The target was an N-acetyltransferase domain-containing protein from Gammaproteobacteria.

Target sequence: MISPSGFLNASKRFEQLRSIAREVTSENLSEIYHDYASIRLAGIDSEALRCSETWLDHECSRPRAEWSWSEAAKIYRQRHPKRFELSIWYDDKLCGLSYGRPSYASTRMRIELIEGAPRAGNPLGPRRVVPITIMNATAYAGILGAKELRIMRPARALIGYYESLDFTYVESTGAEHFPDYLFKVLR

Starting minibinder sequence: MSLAQRILRRLLGDEDFEILWKFLEKDEDGDISDESILKFLEKIKAKGSKTPFSPEEILRVIKILRRFR

Here is the predicted structure of the unmutated complex.
């Protein structure tokens, strides 16, 4: 078990790595989107969590619609220092949130929670929130040494969309502890 | 200062960054192998570097920065 000071040092270190991945991603956005100056990438802070509370009813299309980002944040911050963590903002409007974590040996990065703001209040829409999330997760996963990016338990309606982004769908094998996922090999 | 310089300085601190950057500047085309960079980073760490980041983590950051240049 990690000592309290060892946990705090690891937590600070991984936050710096998350921040580096976000900076690299932001630099790439300047080459892709003309309005990149309006796009900000950050961790999931109290402002993001407060904004997410207006989304809860729109999460009903996801398997975990009964959970909240505030509850997820408590678990991820307490238990997962290596976590992937992202909020996406456009001119101070929250557009997307995501959490993930690496496998035990850090060979795979698993995106476990991903949500875009409702379309009416989302200047980026899902067509940009998802690619930006994938770019940032790819950069962070690369820093951690992962060889593969996974999107766990994807909504059925989104599988075709993720496949258009070069992900491969893997069906559940029927075992209760082997959920379906999408994956992409990292170069 | 470039994004790469800011990031690497943040990972290593000023003194170790300057040492690493001189080594990397000689490699405009990326000809220095990953293993050579890793050995150089291990040497910096053995000399008493206070960075909390492992040589492997720093190498992976260098690789990500090179891919986005």
């Amino acid at each position: 078990m990690i000592s309290p000071s060892g946990f705090l040092n690891a937590s600070k270190r991984f936050e710096q790595l998350r921040s580096i991945a976000r900076e690299v991603t932001s630099e790439n956005l300047s080459e892709i989107y003309h309005d990149y100056a309006s796009i900000r990438l950050a961790g999931i802070d109290s402002e993001a969590l407060r904004c997410s509370e207006t989304w809860l009813d729109h999460e009903c299309s996801r398997p975990r619609a009964e959970w909240s980002w505030s509850e997820a944040a408590k678990i991820y911050r307490q238990r997962h220092p290596k976590r992937f963590e992202l909020s996406i903002w456009y001119d101070d409007k929250l557009c997307g949130l995501s959490y993930g974590r690496p496998s035990y040996a850090s060979t795979r990065m698993r995106i476990e929670l991903i949500e875009g703001a409702p379309r009416a209040g989302n200047p980026l829409g899902p067509r940009r929130v998802v690619p930006i999330t994938i770019m940032n997760a790819t950069a962070y996963a690369g820093i951690l040494g992962a060889k593969e990016l996974r999107i766990m338990r994807p909504a059925r309606a989104l599988i075709g969309y993720y496949e258009s982004l070069d992900f491969t769908y893997v069906e559940s094998t029927g075992a209760e502890h082997f959920p379906d996922y999408l994956f992409k090999v990292l170069r | 200062m470039s994004l790469a310089q800011r990031i690497l300085r943040r990972l290593l601190g000023d003194e170790d960054f300057e040492i690493l950057w001189k080594f990397l500047e000689k490699d405009e085309d990326g000809d220095i192998s990953d293993e050579s960079i890793l050995k150089f980073l291990e040497k910096i760490k053995a000399k008493g570097s206070k960075t909390p980041f492992s040589p492997e983590e720093i190498l992976r950051v260098i690789k990500i920065l090179r891919r986005f240049r």

All structures and outcomes below were computational predictions, and none was measured in the laboratory.

## Round 1: Leu3 and Leu11

In the binder's first helix, Leu3 to Arg was combined with Leu11 to Met. The leucines had rested against the target's Glu27 and Ile20, respectively. The variant scored far below the starting design.

Arg3 formed a salt bridge with Glu27 and Met11 still met Ile20, but the binder's Ile7 shifted from Ile20 to the target's Glu23 and Val24, and its Ile64 lost Val24. This rearranged packing may have outweighed the added electrostatic attraction.

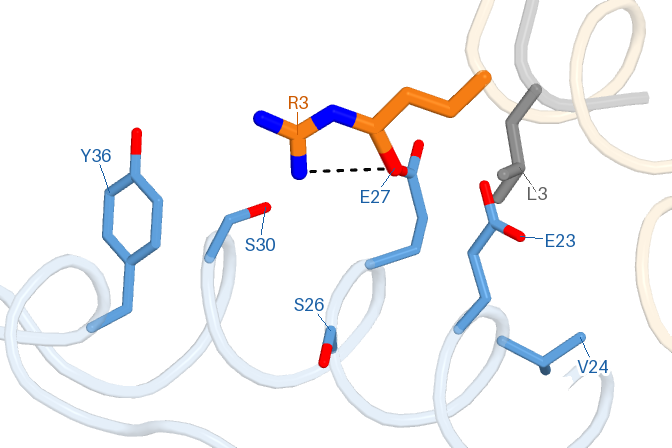
Leu3 to Arg near target Glu23, Val24 and Glu27, with the old side chain in gray, the new one in orange and target residues in blue. Dashes in these pictures mark polar contacts in a single prediction; the description keeps to bonds found in a majority of the models.

## Round 2: Arg6, Phe53 and Arg60

The binder received Arg6 to Val, Phe53 to Met and Arg60 to Ala. Arg6 had grazed the target's Glu23, while Phe53, in a loop, lay against its Arg13, Gln16 and Leu17. Arg60, in the fourth helix, had contacted target residues Ile143 to Gly145 and hydrogen-bonded to the Ile143 backbone. Together the mutations were predicted to weaken binding greatly.

No reliable binding arrangement emerged. Alanine's inability to supply that hydrogen bond was one possible cause.

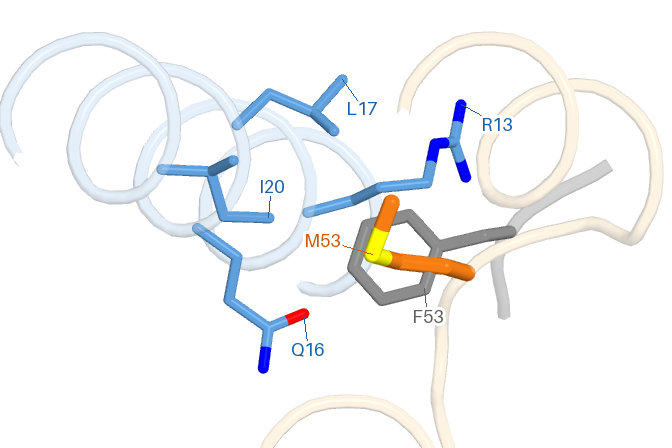
Phe53 to Met beside target Arg13, Gln16, Leu17 and Ile20.

## Round 3: Glu57 and Phe68

Glu57 to Phe and Phe68 to Leu altered the binder's fourth helix. Glu57 had formed a salt bridge with the target's Arg13, and Phe68 had covered its Val24 and Asn28. In silico, the variant badly underperformed the current lead.

Its position on the target was uncertain. Losing the charge pair, the aromatic ring at position 68, or both could have been responsible.

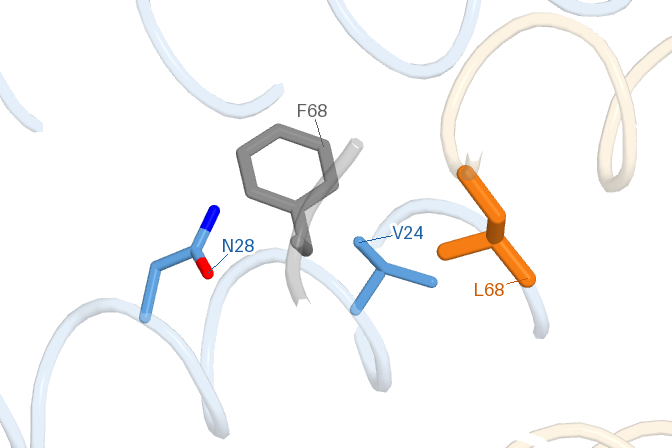
Phe68 to Leu, overlaid on the earlier design's pose, with target Val24 and Asn28.

## Round 4: Leu11 and Phe53

Leu11 to Ala accompanied Phe53 to Gln, changing the binder's contacts with the target's Ile20 and with its Arg13, Gln16 and Leu17. A severe impairment of binding was predicted.

The complex could not be modelled with confidence. Both mutations removed nonpolar surface, which probably left too little to cover this target helix.

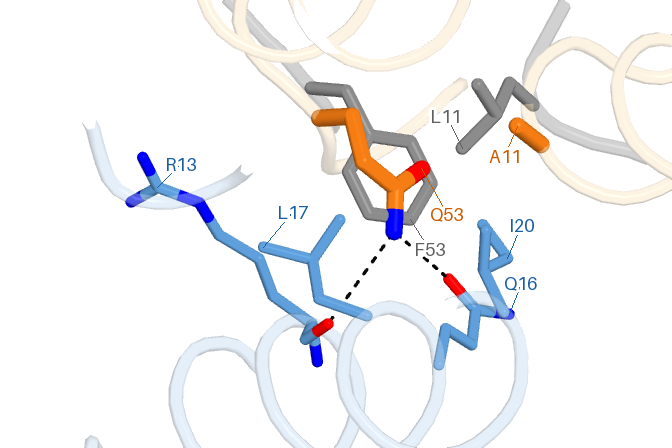
Phe53 to Gln and Leu11 to Ala facing target Arg13, Gln16, Leu17 and Ile20.

## Round 5: Leu11, Phe53 and Phe68

This round combined Leu11 to Glu, Phe53 to Leu and Phe68 to Val. The original binder residues had touched the target's Ile20, its Arg13, Gln16 and Leu17, and its Val24 and Asn28, respectively. The design scored well below the current lead.

Again, no dependable pose was found. Placing a charge against Ile20 was plausibly costly, although two rings were lost at the same time.

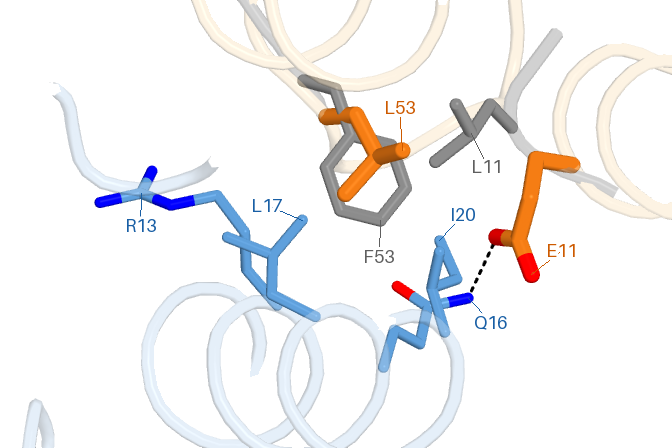
Phe53 to Leu and Leu11 to Glu near target Arg13, Gln16, Leu17 and Ile20.

## Round 6: Arg60 and Arg67

Arg60 to Asn replaced the binder's hydrogen-bond donor to the target's Ile143 backbone, and Arg67 to Ala removed a marginal contact with the target's Arg187. Predicted binding was essentially unchanged, and the starting design remained the current lead.

Ala67 made no stable contact. Asn60 no longer reached Leu144 or Gly145 but kept both the packing and the hydrogen bond at Ile143, suggesting that these mattered more than arginine's length or charge.

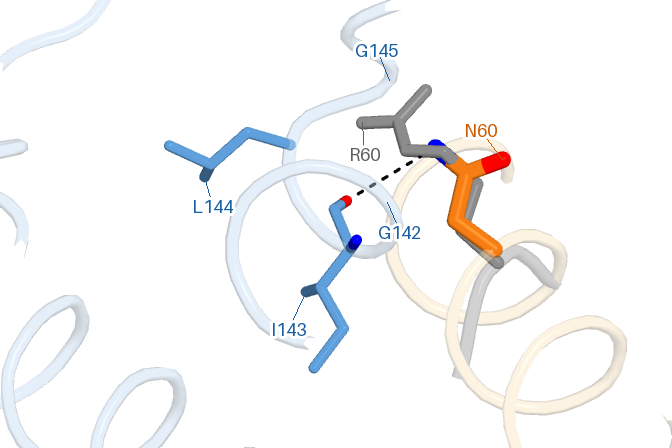
Arg60 to Asn beside target Gly142, Ile143, Leu144 and Gly145.

## Round 7: Phe53 and Val61

The binder's Phe53 to Ala was paired with Val61 to Ile. Phe53 had spanned the target's Arg13, Gln16 and Leu17, and Val61 had touched its Ile143. The variant scored about level with the current lead and was not retained.

Ala53 only brushed Arg13 and Leu17, but Ile61 reached both Ile20 and Ile143 of the target. The binder's Glu57 also gained contact with Leu17. This extra packing may have compensated for the ring, which was evidently dispensable in this setting.

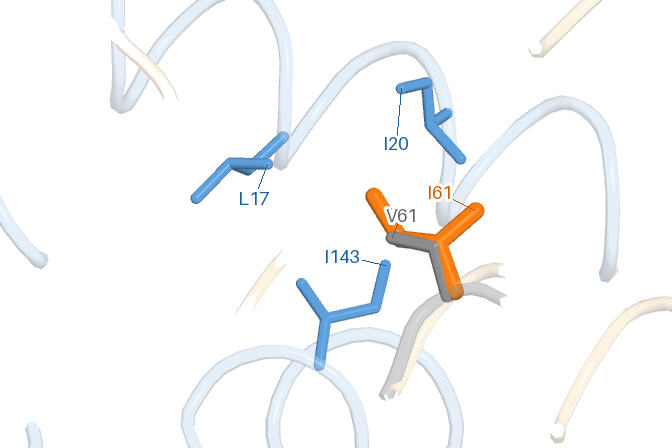
Val61 to Ile among target Leu17, Ile20 and Ile143.

## Round 8: Leu3, Pro52 and Arg60

The mutations were Leu3 to Ile, Pro52 to Met and Arg60 to Lys. On the target, Leu3 had met Glu27, Pro52 had skimmed Arg13, and Arg60 had bonded to the Ile143 backbone. The combination was predicted to impair binding substantially.

Ile3 kept its contact, and Met52 gained packing and a backbone hydrogen bond with Arg13. Lys60 touched Ile143 and Gly145 but lacked the hydrogen bond. That loss was a plausible cause, as was a more flexible loop without proline.

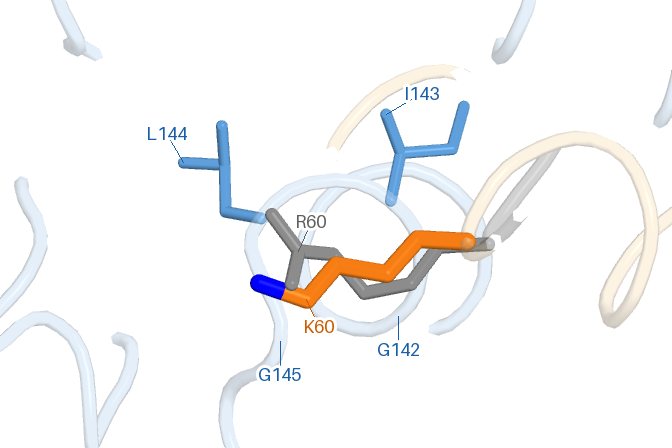
Arg60 to Lys beside target residues Gly142 to Gly145.

## Round 9: Ile7 and Ile64

Ile7 to Val and Ile64 to Val each removed one methyl group from the binder. The isoleucines had lain against the target's Ile20 and Val24, respectively. This pair was predicted to strengthen binding, and the variant became the current lead.

Val7 retained Ile20, while Val64 kept Val24 and added the target's Ala139, Gly142 and Ile143. The binder's Leu3 also reached Val24. Smaller side chains may have let the helices settle closer, though the two mutations were not tested separately.

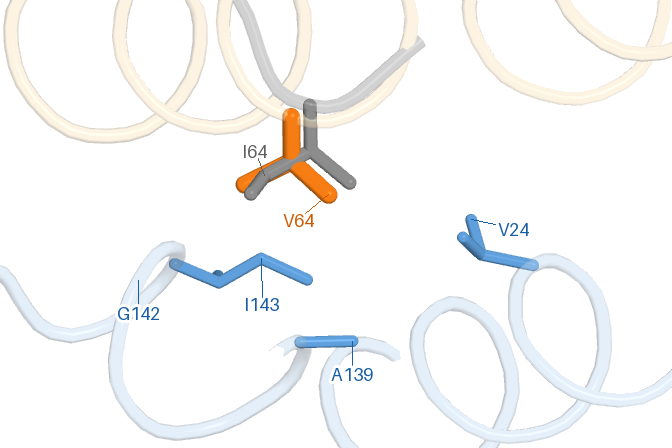
Ile64 to Val among target Val24, Ala139, Gly142 and Ile143.

## Round 10: Leu38, Phe40 and Arg60

Leu38 to Gln and Phe40 to Val changed third-helix binder residues without stable target contacts, while Arg60 to Asn revisited the contact with the target's Ile143 to Gly145. The result matched the current lead in silico, and the mutations were set aside.

Gln38 and Val40 stayed out of the interface. Asn60 again preserved the hydrogen bond to Ile143, consistent with round 6.

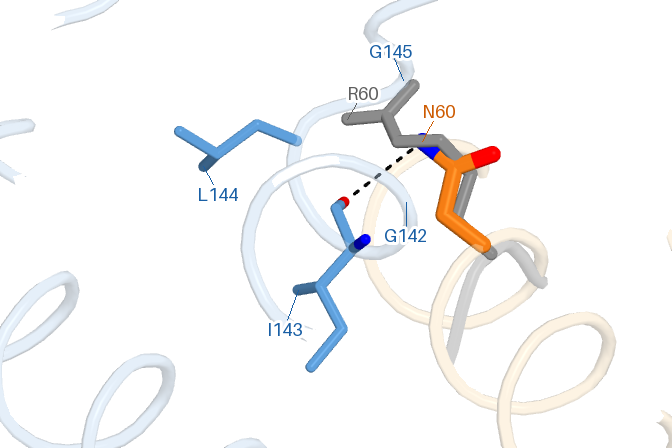
Arg60 to Asn next to target Gly142, Ile143, Leu144 and Gly145.

## Round 11: Met1, Arg10 and Arg60

Met1 to Glu, Arg10 to Ser and Arg60 to Asn were introduced together. The binder's Met1 had no lasting contact, Arg10 formed a salt bridge with the target's Glu23, and Arg60 bonded to the target's Ile143 backbone. The design outperformed the current lead in silico and replaced it.

Glu1 remained free, Asn60 kept the hydrogen bond, and the Ser10 backbone bonded to the target's Gln16. The binder's Arg6 took over the salt bridge with Glu23, which may explain why Arg10 could be spared. The gain could not be assigned to one mutation.

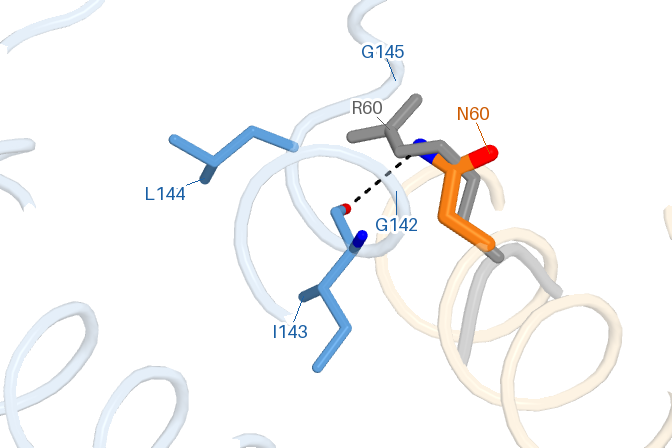
Arg60 to Asn with target residues Gly142 to Gly145.

## Round 12: Val7, Leu11 and Glu57

The binder received Val7 to Lys, Leu11 to Arg and Glu57 to Ser. Val7 and Leu11 had shared the target's Ile20, and Glu57 had paired with its Arg13. Binding was predicted to weaken sharply.

No credible complex was obtained, probably because two charges now faced a hydrophobic residue and a salt bridge had been removed.

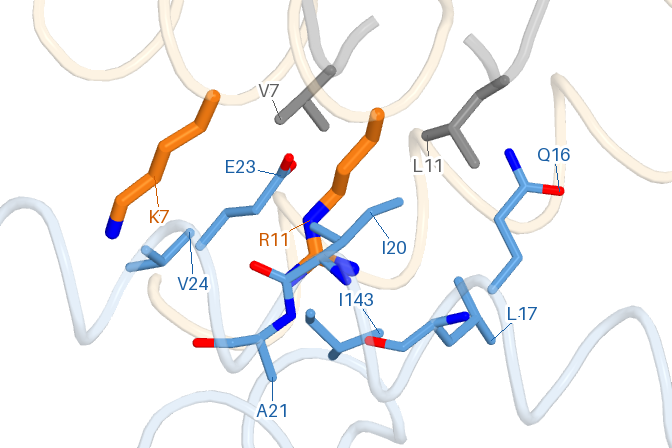
Leu11 to Arg and Val7 to Lys, overlaid on the earlier design's pose, near target Gln16, Ile20, Glu23 and Val24.

## Round 13: Ser10, Asp31 and Arg69

Ser10 to Arg changed the binder residue bonded to the target's Gln16, while Asp31 to Ser and Arg69 to Gln affected loop positions without steady contacts. The variant scored neither clearly above nor below the current lead, which was kept.

Ser31 and Gln69 remained uninvolved. Arg10 recovered the salt bridge with the target's Glu23 as Arg6 lost it, suggesting that either binder arginine could serve.

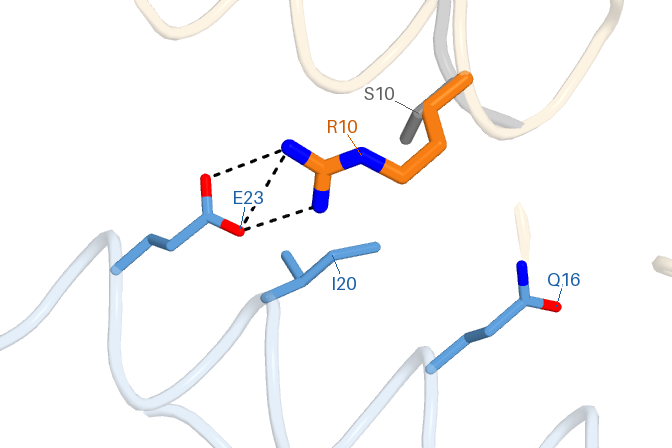
Ser10 to Arg near target Gln16, Ile20 and Glu23.

## Round 14: Ser10, Pro52 and Asn60

This round joined Ser10 to His, Pro52 to Tyr and Asn60 to Val. On the target, Ser10 had bonded to Gln16, Pro52 had rested on Leu8 and Arg13, and Asn60 had bonded to the Ile143 backbone. The design underperformed heavily in silico.

Its placement was unresolved. Valine's side chain could not donate a hydrogen bond, but the bulkier residues at positions 10 and 52 might also have interfered.

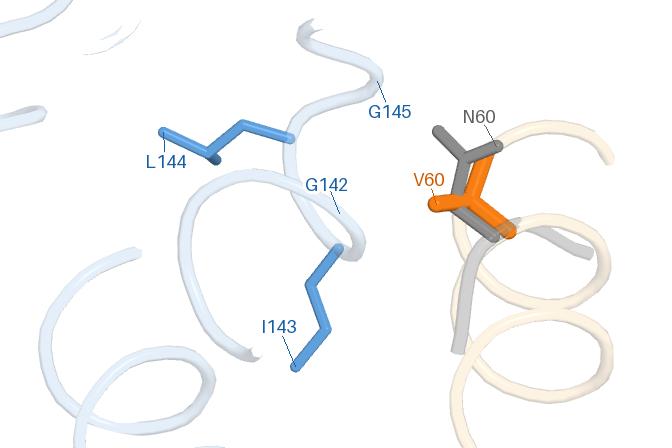
Asn60 to Val beside target Gly142, Ile143, Leu144 and Gly145.

## Round 15: Asn60 and Arg67

Asn60 to Val was combined with Arg67 to Gln. These binder residues had hydrogen-bonded to the target backbone at Ile143 and Arg187, respectively. The variant scored far below the current lead.

No trustworthy pose was produced. Because Arg67 had been replaceable in round 6, albeit in an earlier design, the loss of Asn60 seemed the likelier cause.

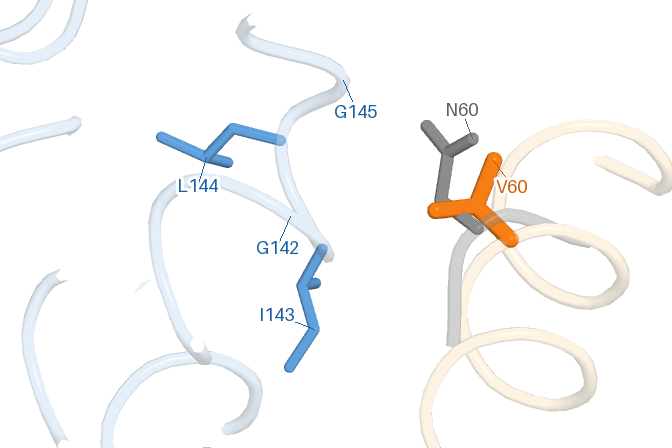
Asn60 to Val facing target residues Gly142 to Gly145.

## Round 16: Ile32 and Leu65

Ile32 to Thr altered a binder loop residue with no stable contact, and Leu65 to Phe enlarged a fourth-helix residue that had just reached the target's Val24. The pair was predicted to impair binding and was not kept.

Thr32 stayed clear of the target. Phe65 pressed against Val24, but the binder's Leu3 lost Val24, Ser10 lost its bond to Gln16, and Val64 lost Ala139. The ring may have wedged the surfaces apart.

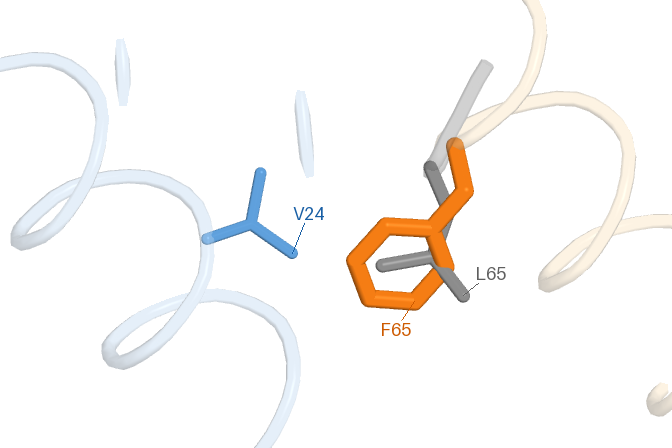
Leu65 to Phe against target Val24.

## The final design

The best design came from round 11 and scored above the start, with a confidently predicted interface. It carried Met1 to Glu, Ile7 to Val, Arg10 to Ser, Arg60 to Asn and Ile64 to Val.

Final sequence: ESLAQRVLRSLLGDEDFEILWKFLEKDEDGDISDESILKFLEKIKAKGSKTPFSPEEILNVIKVLRRFR

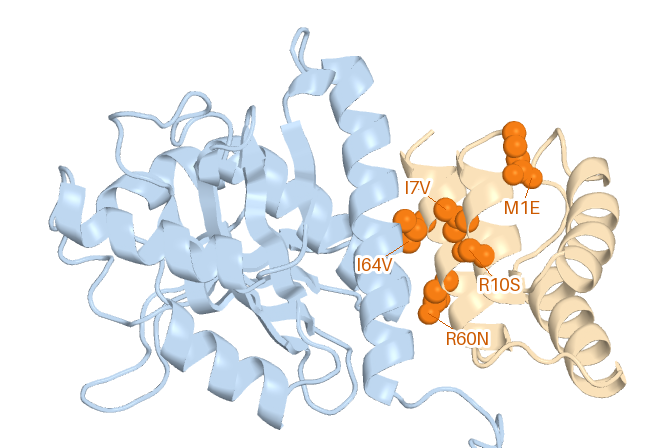
The final complex, with the target in pale blue, the binder in pale orange and side chains that differ from the start as orange spheres.

The predictions favored close nonpolar packing over the target's Ile20, Val24, Ala139 and Ile143. Binder positions 7 and 64 suited compact valines, supported by Leu3, Leu11, Val61 and Phe68. Phe53 covered the target's Arg13, Gln16 and Leu17, although alanine was tolerated there alongside Ile61.

Among polar contacts, the predictions favored asparagine or arginine at binder position 60, hydrogen-bonding to the target's Ile143 backbone. They also favored keeping Glu57 opposite the target's Arg13 and an arginine at position 6 or 10 opposite its Glu23. They disfavored designs with charges facing Ile20, alanine, lysine or valine at position 60, a smaller residue at 68, or added bulk at 65, although each of these was tested only together with other mutations.